The target was a helix-turn-helix domain-containing protein from Tissierellia, and its sequence here may represent a single domain. The site lay mainly on helices, where aromatic and aliphatic side chains were interspersed with charged ones. The binder was an antibody Fv. Every structure and every effect on binding was computed rather than measured.

Target sequence: MNMDKFTPENRYLVIKYALETNNVSKACKFFGISRTSYYKWYNRYQKMGIEGLEDIPRSKPKMPNKVPKYI

Starting design: VH: EVQLVESGGGVVQPGRSLRLSCAASGFTFSKSAMHWVRQAPGKGPEWVAVIFVLGNPTHSADSVKGRFTISRDNSFNTLYLQMNSLGPEDTAVYYCAREGFNDNSPRSLFLLEFWGQGTLVTVSS VL: QSVLTQPPSVSGAPGQRVTISCTGSSSNIGAGFYVHWYQQLPGRAPKLLIFDNNKRPSGVPDRFSGSKSGTSASLAITGLQTEDEAYYYCQSYDRGGRDAVFGGGTKVTVL

The predicted pose of the binder on its target:
């Protein structure tokens, strides 16, 4: 299953499972997701916690920190 | 045996600061998301803040955002709550809690599995 | 003004059954998030009683049970005993605040 289809809450739960078991392969197998999808969301979680697991706003992508972004 | 022992509560005047501590033992502290929850006299619990595993990202209630800061020291198995600009509405027993893990049903979102005994914070003028 | 709504009190005689309702909204229980229940004895910290709607931790008697339907949850205590006199709180996750939300508590009185 693609983790991009998961809700932010389910993304948190997959990551929590992997961290508590210390086993990413087990988490990916148990939830039926790719390691690529897992690490995409894990990296955002590492930076921002559960807030980083939310979808990017529909009207625009998140820009790099070199240029201020206003909505 | 999981143990959580809060300390640092007391009586303070409005506008002052306090720092609460929670000493943890009996589990791998660094692998656990940790929470602060408060309970005003005669009221139900109110969630205050969480600090997540690894990288220590945090999230806090709107009522305390900008005033309270949750942090942790994994070397000393200690959770902290820095409380600034305290007002009477912050009077409560403050509990630290360990977020649970349910291996057979890993959908336990913000399950507060273990709670400390709490420390009382009284803000009075 | 707790996010989840519980009756302030319920009572029953020893051996009877009591239930405690917990009503949420579409942003929490109605969004499909699990409900947890805590027991708080007088002067003590809350203690986990039921998790994930209906699961009992080790050491919790099977006379405690939970259920969830739609935007509401219920805790049932059968064979009511004097040591069950306590406050009971429901809790879920709320998508709006990304936080744990609680009921105001229900005092169970054993007559």

Binder residues carry the prefix H: or L: for the heavy or light chain and are numbered sequentially along each chain; unprefixed residues belong to the target. Initially, CDR-H2 lay against Y12, L19 and Y45, CDR-H3 reached from E9 to F30, and the light chain met E9, E51 and E54. Each trial modified the incumbent, the best design so far, and was compared with it.

## Trial 1

With H:G55S, H:D103E and L:D99S, predicted affinity increased. In CDR-H3, H:D103 had only grazed Y17, whereas the longer glutamate packed against Y17 and T21 and formed a salt bridge with K26. In CDR-H2, H:S55 gained contact with Q46, while neither L:D99 nor L:S99 engaged the target steadily. Added reach may have helped, but no substitution was tested alone. All three were carried forward.

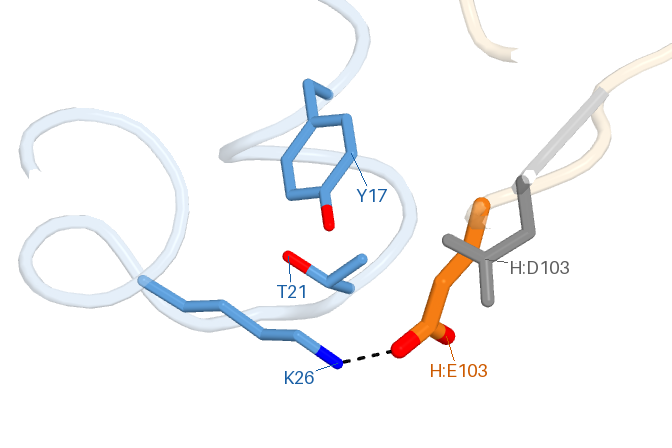
H:D103E is shown with Y17, T21 and K26, with the old side chain gray, the new one orange and target residues blue. Each close-up shows one of several predicted models, with close polar atoms joined by dashes; some don't hold up in repeat predictions, and the text doesn't count them.

## Trial 2

Combining H:E99W, H:E103L and L:Y93R decreased predicted affinity sharply. The glutamates had paired with K16 and K26, and L:Y93 in CDR-L3 had rested against E9. Uncharged replacements could not preserve those salt bridges, but without a reliable model of the complex the cause remained uncertain.

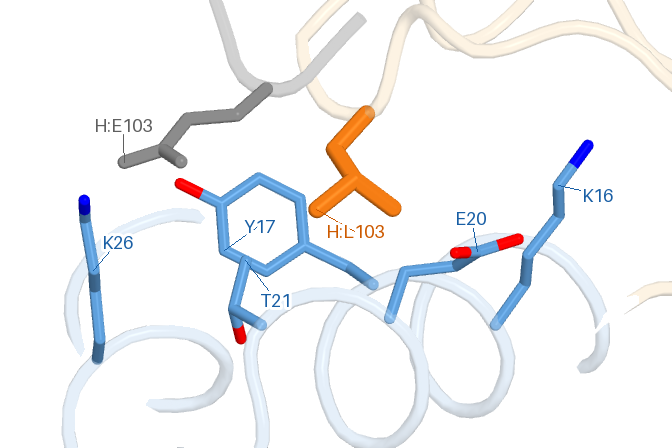
H:E103L is overlaid on the incumbent's pose beside Y17, T21 and K26.

## Trial 3

H:S55T, H:F101L and H:L109I left predicted affinity about the same, so the incumbent stayed. H:T55 added a hydrogen bond to the backbone of Q46. The ring of H:F101 had covered K16, Y17, E20 and T21, of which leucine retained only E20, and H:I109 lost L13. Gains and losses may have offset one another.

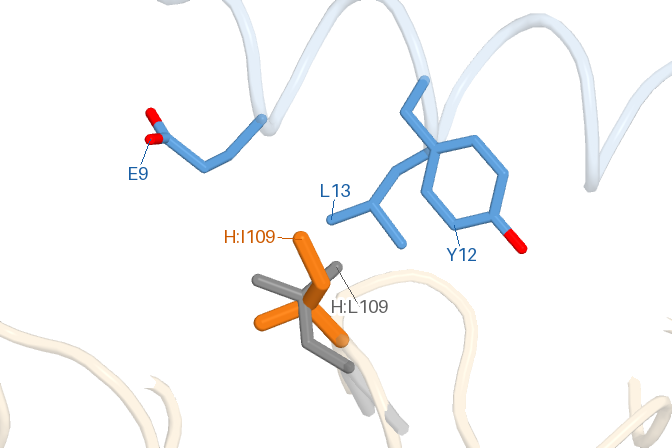
H:L109I is shown with E9, Y12 and L13.

## Trial 4

The variant bearing H:P57E, H:P106L and L:R95E was expected to be a weaker binder. It adopted a different pose, in which H:L106 met Y12, K16, Y45 and I50 rather than the proline's partners, Y17 and F30. The salt bridge from L:R95 to E9 disappeared, and H:E57 sat near E9 instead. Exchanging a positive neighbor for a negative one plausibly suited this acidic residue poorly.

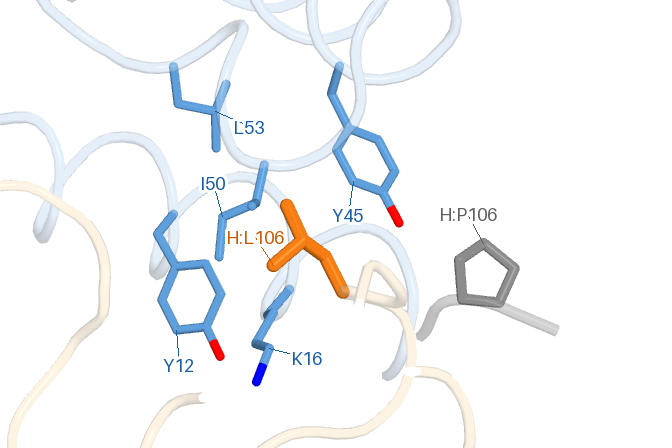
H:P106L is shown with Y12, K16, Y45 and I50, with the old binder overlaid on the new pose.

## Trial 5

After H:S55V and H:P57W, predicted affinity was essentially unchanged. H:V55 added Y45 to the existing Q46 contact. Where proline had brushed G49, tryptophan covered M48, G49 and I50 and hydrogen-bonded to the M48 backbone. CDR-H2 evidently had room for bulk here, but the extra contacts brought no clear benefit, and neither substitution was kept.

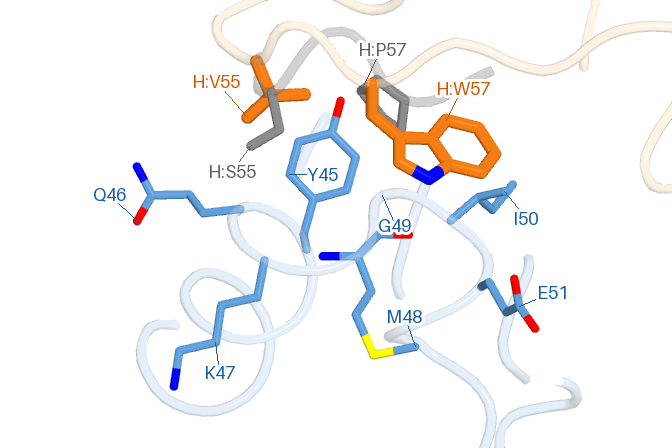
H:P57W and H:S55V appear beside the target segment from Y45 to E51.

## Trial 6

H:F52A, H:E99A and H:P106W produced a large decrease in predicted affinity. The alanines removed a ring that had lain against Y12 and Y45 and a carboxylate paired with K16, while tryptophan added bulk where proline had met Y17 and F30. Any of these could have contributed, and the variant could not be placed confidently on the target.

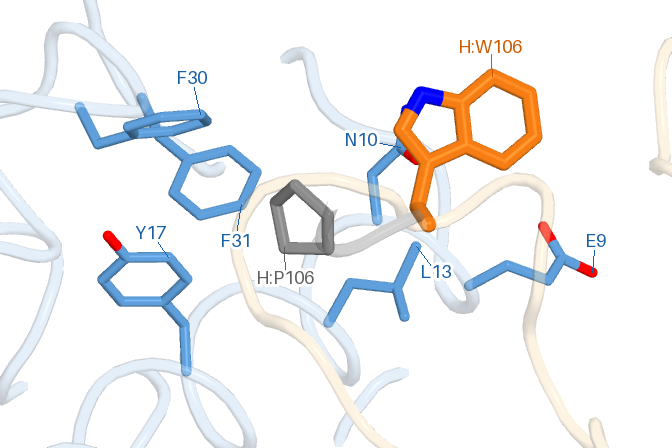
H:P106W is overlaid on the incumbent's pose near L13, Y17, F30 and F31.

## Trial 7

With H:N102Y and L:G96I, the design was expected to be a stronger binder, and it became the incumbent. Neither position, in CDR-H3 and CDR-L3 respectively, made steady target contact before or after. Elsewhere, H:F52 gained packing with G49, as did H:V53 and H:L54 with Y45, while L:R98 lost a salt bridge to E51. An indirect effect on loop shape was possible, but direct contacts did not explain the gain.

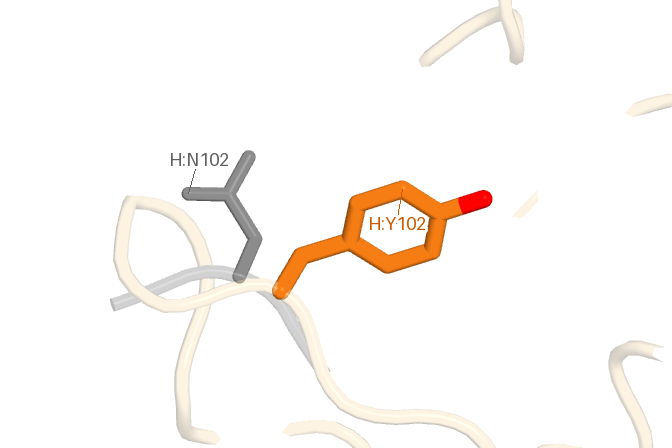
H:N102Y is shown with no target residue close enough to draw.

## Trial 8

Predicted affinity decreased greatly with H:F52K, H:P57K and L:F33N. H:F52 had fitted among Y12, Y45, G49 and I50, whereas lysine retained only Y12. H:K57 kept the proline's partners, but L:N33 in CDR-L1 lost the packing against M3 and E9. Replacing broad nonpolar rings with polar side chains was a likely cost.

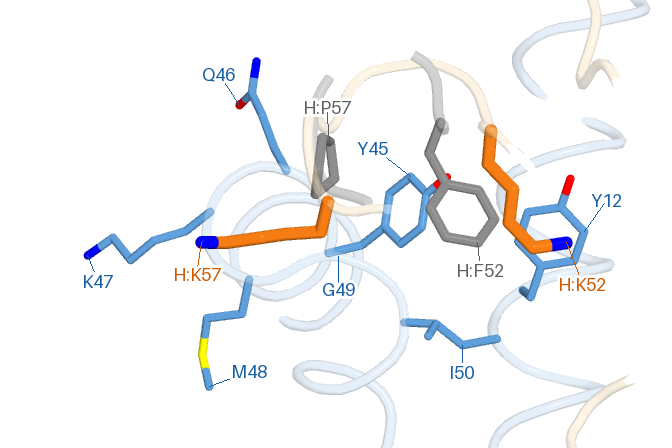
H:P57K and H:F52K are shown with Y12, Y45, M48, G49 and I50.

## Trial 9

H:P106T and L:G32N made little difference to predicted affinity and were not retained. Threonine, compact like proline, preserved contact with Y17 and F30, and L:N32 lost only a glancing contact with M1. The backbone hydrogen bond from H:V53 to Y45 also disappeared without evident penalty.

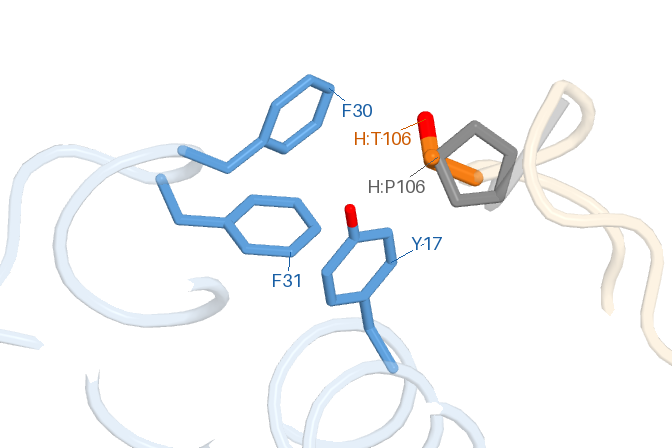
H:P106T is shown with Y17, F30 and F31.

## Trial 10

The combination of H:P106R, H:R107H and L:Y93N was expected to give a much weaker binder. H:R106 hydrogen-bonded to the F30 backbone but left Y17. Histidine scarcely reached L13, where H:R107 had packed against both L13 and F31, and L:N93 lost the tyrosine's contacts with E9 and I50. The new hydrogen bond apparently could not compensate for the lost packing.

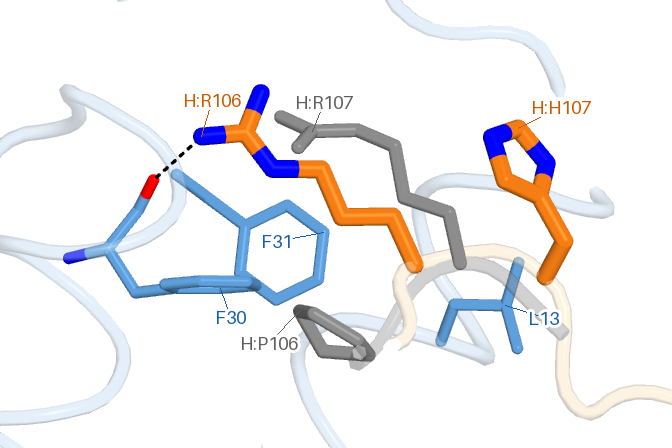
H:P106R and H:R107H appear with L13, F30 and F31, with the old binder overlaid on the new pose.

## Trial 11

Predicted affinity held roughly steady with H:F52Y, H:L54G and H:S55I, leaving the incumbent in place. Tyrosine preserved all the partners of H:F52, consistent with a preference for an aromatic ring. Glycine gave up the leucine's packing against L19, Y42, Y45 and Q46, but H:I55 settled against Q46 and H:V53 against L19, perhaps compensating.

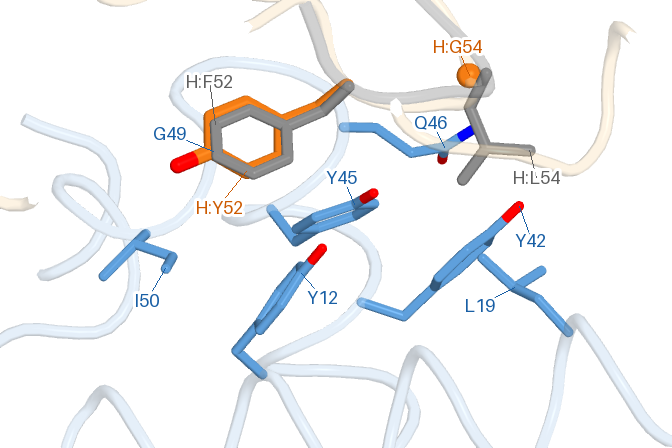
H:F52Y and H:L54G are shown with Y12, L19, Y42, Y45, Q46 and I50.

## Trial 12

H:G100H and L:A31Y decreased predicted affinity. Histidine kept the glycine's backbone hydrogen bond to K16, and the light-chain substitution merely exchanged a faint contact with N2 for one with T7. H:V53 and H:L54 lost their hold on Y45, suggesting a shift at CDR-H2, but the contacts did not establish a cause.

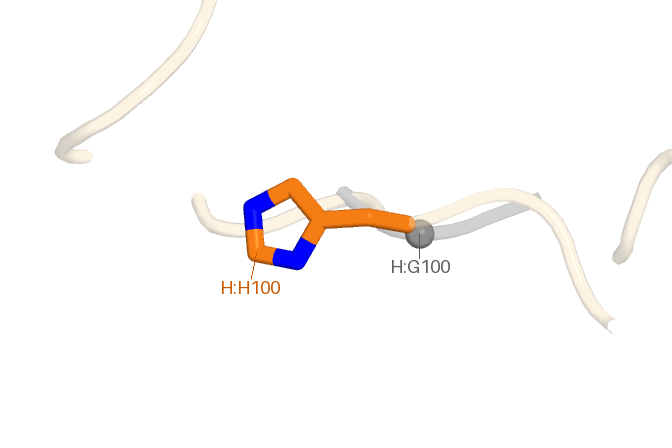
H:G100H is shown with no target residue within drawing distance.

## Trial 13

With H:E103I and H:L109Y, predicted affinity decreased steeply. Isoleucine still packed against Y17 and T21 but could form neither the hydrogen bond to Y17 nor the salt bridge to K26. H:Y109 retained E9, Y12 and L13 but lost M3. Its larger ring may have fitted poorly in the leucine's place, although the two effects could not be separated.

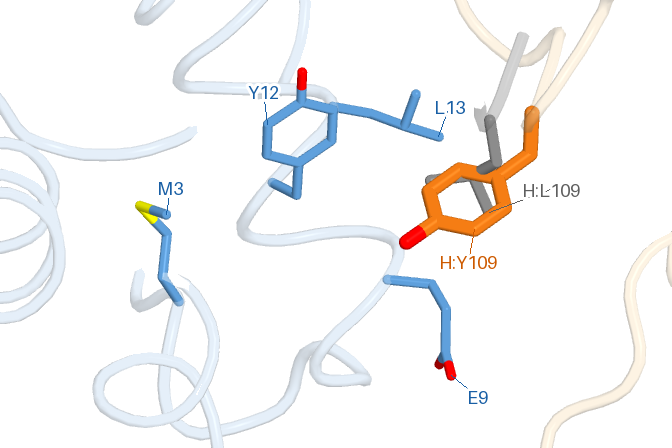
H:L109Y is shown with M3, E9, Y12 and L13.

## Trial 14

A much weaker binder was expected from H:L109G and H:F110W. In the incumbent, these CDR-H3 neighbors together covered M3, E9, Y12, L13 and I50. No dependable pose emerged for the variant, so a cavity left by glycine and crowding by tryptophan remained only possible explanations.

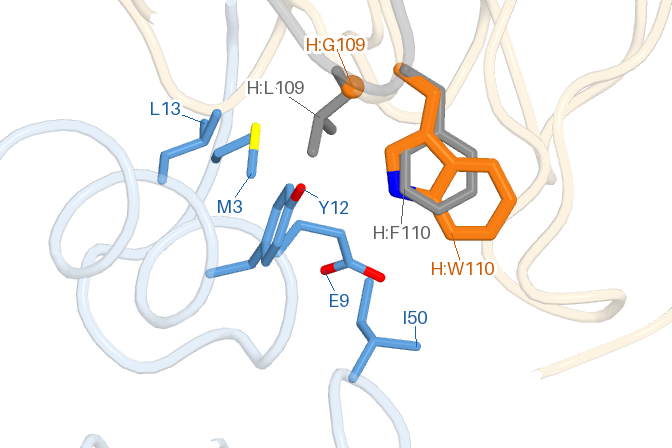
H:L109G and H:F110W are overlaid on the incumbent's pose beside M3, E9, Y12, L13 and I50.

## Trial 15

Predicted affinity decreased with H:V53D, H:G100A and L:Y93F. Aspartate lost the valine's packing and backbone hydrogen bond with Y45, and neighboring H:L54 withdrew from L19, Y42 and Y45. H:A100 kept the bond to K16, while L:F93 retained E9 but lost I50. A charge beside that largely nonpolar patch around Y45 may have been unfavorable.

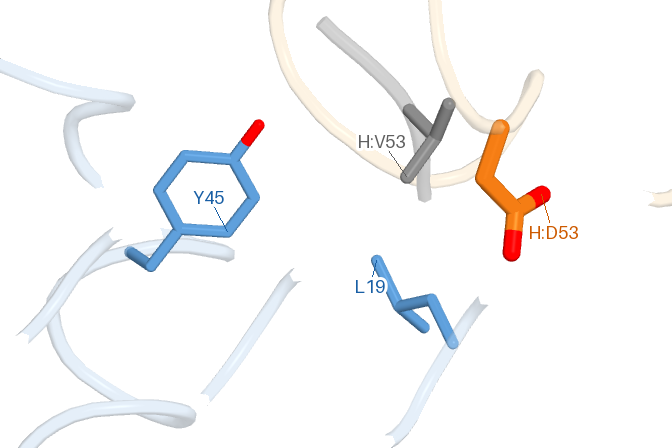
H:V53D is shown with L19 and Y45.

## Trial 16

H:G100D, H:F101V and L:Y34L left predicted affinity nearly unchanged and were not adopted. The backbone bond to K16 again survived, but H:V101 retained only E20 and L:L34 lost M1. H:Y102 now packed against L13, K16 and Y17, possibly standing in for the missing ring. The Y45 contacts lost in trial 12 were lost here too, so their loss alone was unlikely to explain that earlier decrease.

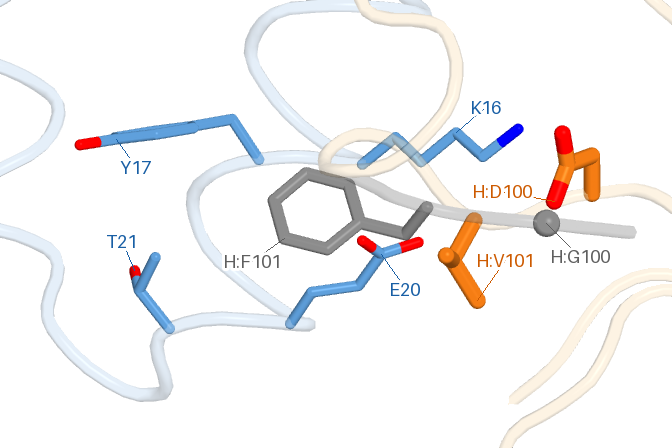
H:F101V and H:G100D are shown with K16, Y17, E20 and T21.

## Trial 17

The pair H:H59Y and H:E99R decreased predicted affinity severely. H:H59 had hydrogen-bonded to E51, while H:E99 had hydrogen-bonded to Y12 and paired with K16. Arginine would be expected to repel that lysine, though the variant had no trustworthy pose and the histidine's replacement may also have mattered.

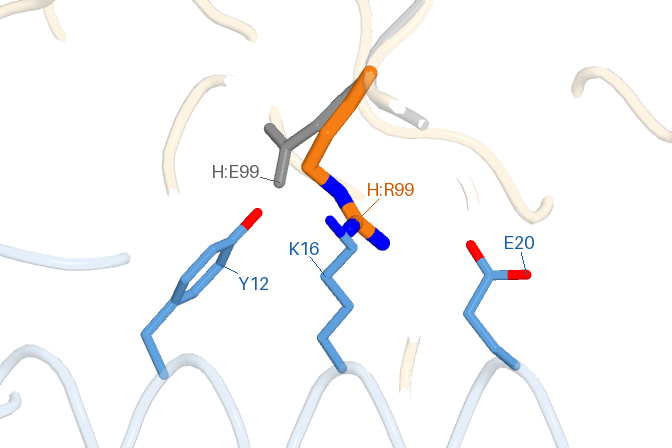
H:E99R is overlaid on the incumbent's pose near Y12, K16 and E20.

## Trial 18

With H:L54R, H:E103R and L:A31V, predicted affinity was comparable to that of the incumbent, which stayed. H:R54 retained only L19, and L:V31 made no steady contact. H:R103 kept T21 but placed a positive charge near K26, while L:R98 regained a salt bridge to E51. Tolerance of this charge reversal suggested that pairing with K26 was not essential.

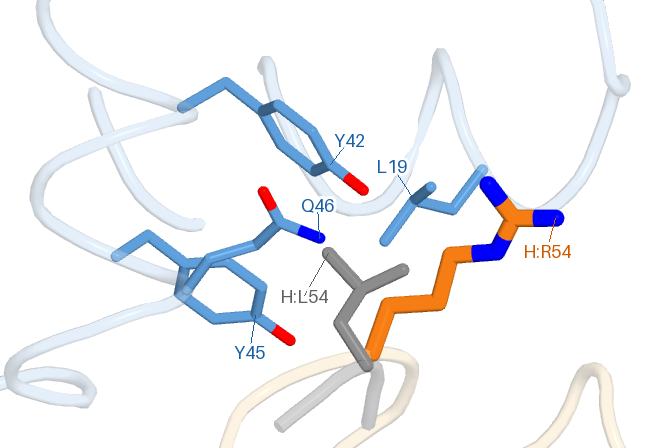
H:L54R is shown with L19, Y42, Y45 and Q46.

## The final design and what the predictions favored

The best design came from trial 7 and carried H:G55S, H:N102Y, H:D103E, L:G96I and L:D99S. It was expected to be a much stronger binder than the starting design, and its interface was modelled with confidence.

Final design: VH: EVQLVESGGGVVQPGRSLRLSCAASGFTFSKSAMHWVRQAPGKGPEWVAVIFVLSNPTHSADSVKGRFTISRDNSFNTLYLQMNSLGPEDTAVYYCAREGFYENSPRSLFLLEFWGQGTLVTVSS VL: QSVLTQPPSVSGAPGQRVTISCTGSSSNIGAGFYVHWYQQLPGRAPKLLIFDNNKRPSGVPDRFSGSKSGTSASLAITGLQTEDEAYYYCQSYDRIGRSAVFGGGTKVTVL

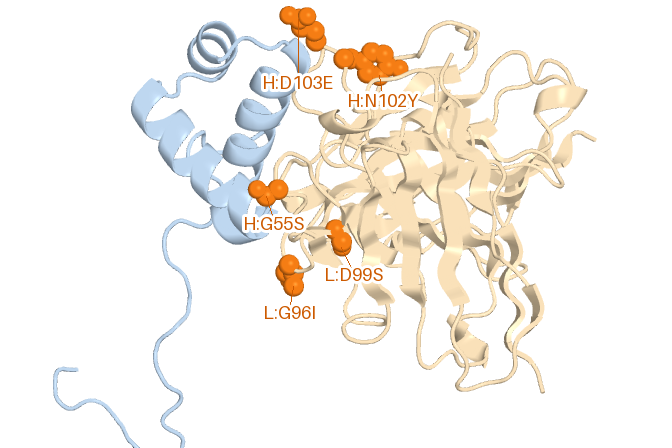
The final complex is shown with the target pale blue, the binder pale orange and the side chains that differ from the start as orange spheres.

The predictions favored a nonpolar core around Y12: an aromatic ring at H:52, a medium-sized aliphatic side chain at H:109 and phenylalanine at H:110. Beside it they favored glutamate at H:99 facing K16, with L:F33, L:Y93 and the positive L:R95 around E9. A nonpolar H:V53 suited Y45, while a compact residue at H:106 and the long H:R107 suited the surface around F30 and F31. Because substitutions always came in groups, each preference remained an inference.

The best design also had glutamate at H:103 and the bulkier H:Y102 and L:I96, the latter two without steady target contact. Positions H:54, H:55 and H:101 tolerated varied side chains. The predictions argued against combinations that removed or reversed the charge at H:99, put charges at H:52 or H:53, stripped the rings from L:F33 or L:Y93, or greatly changed the size of H:106 or H:109.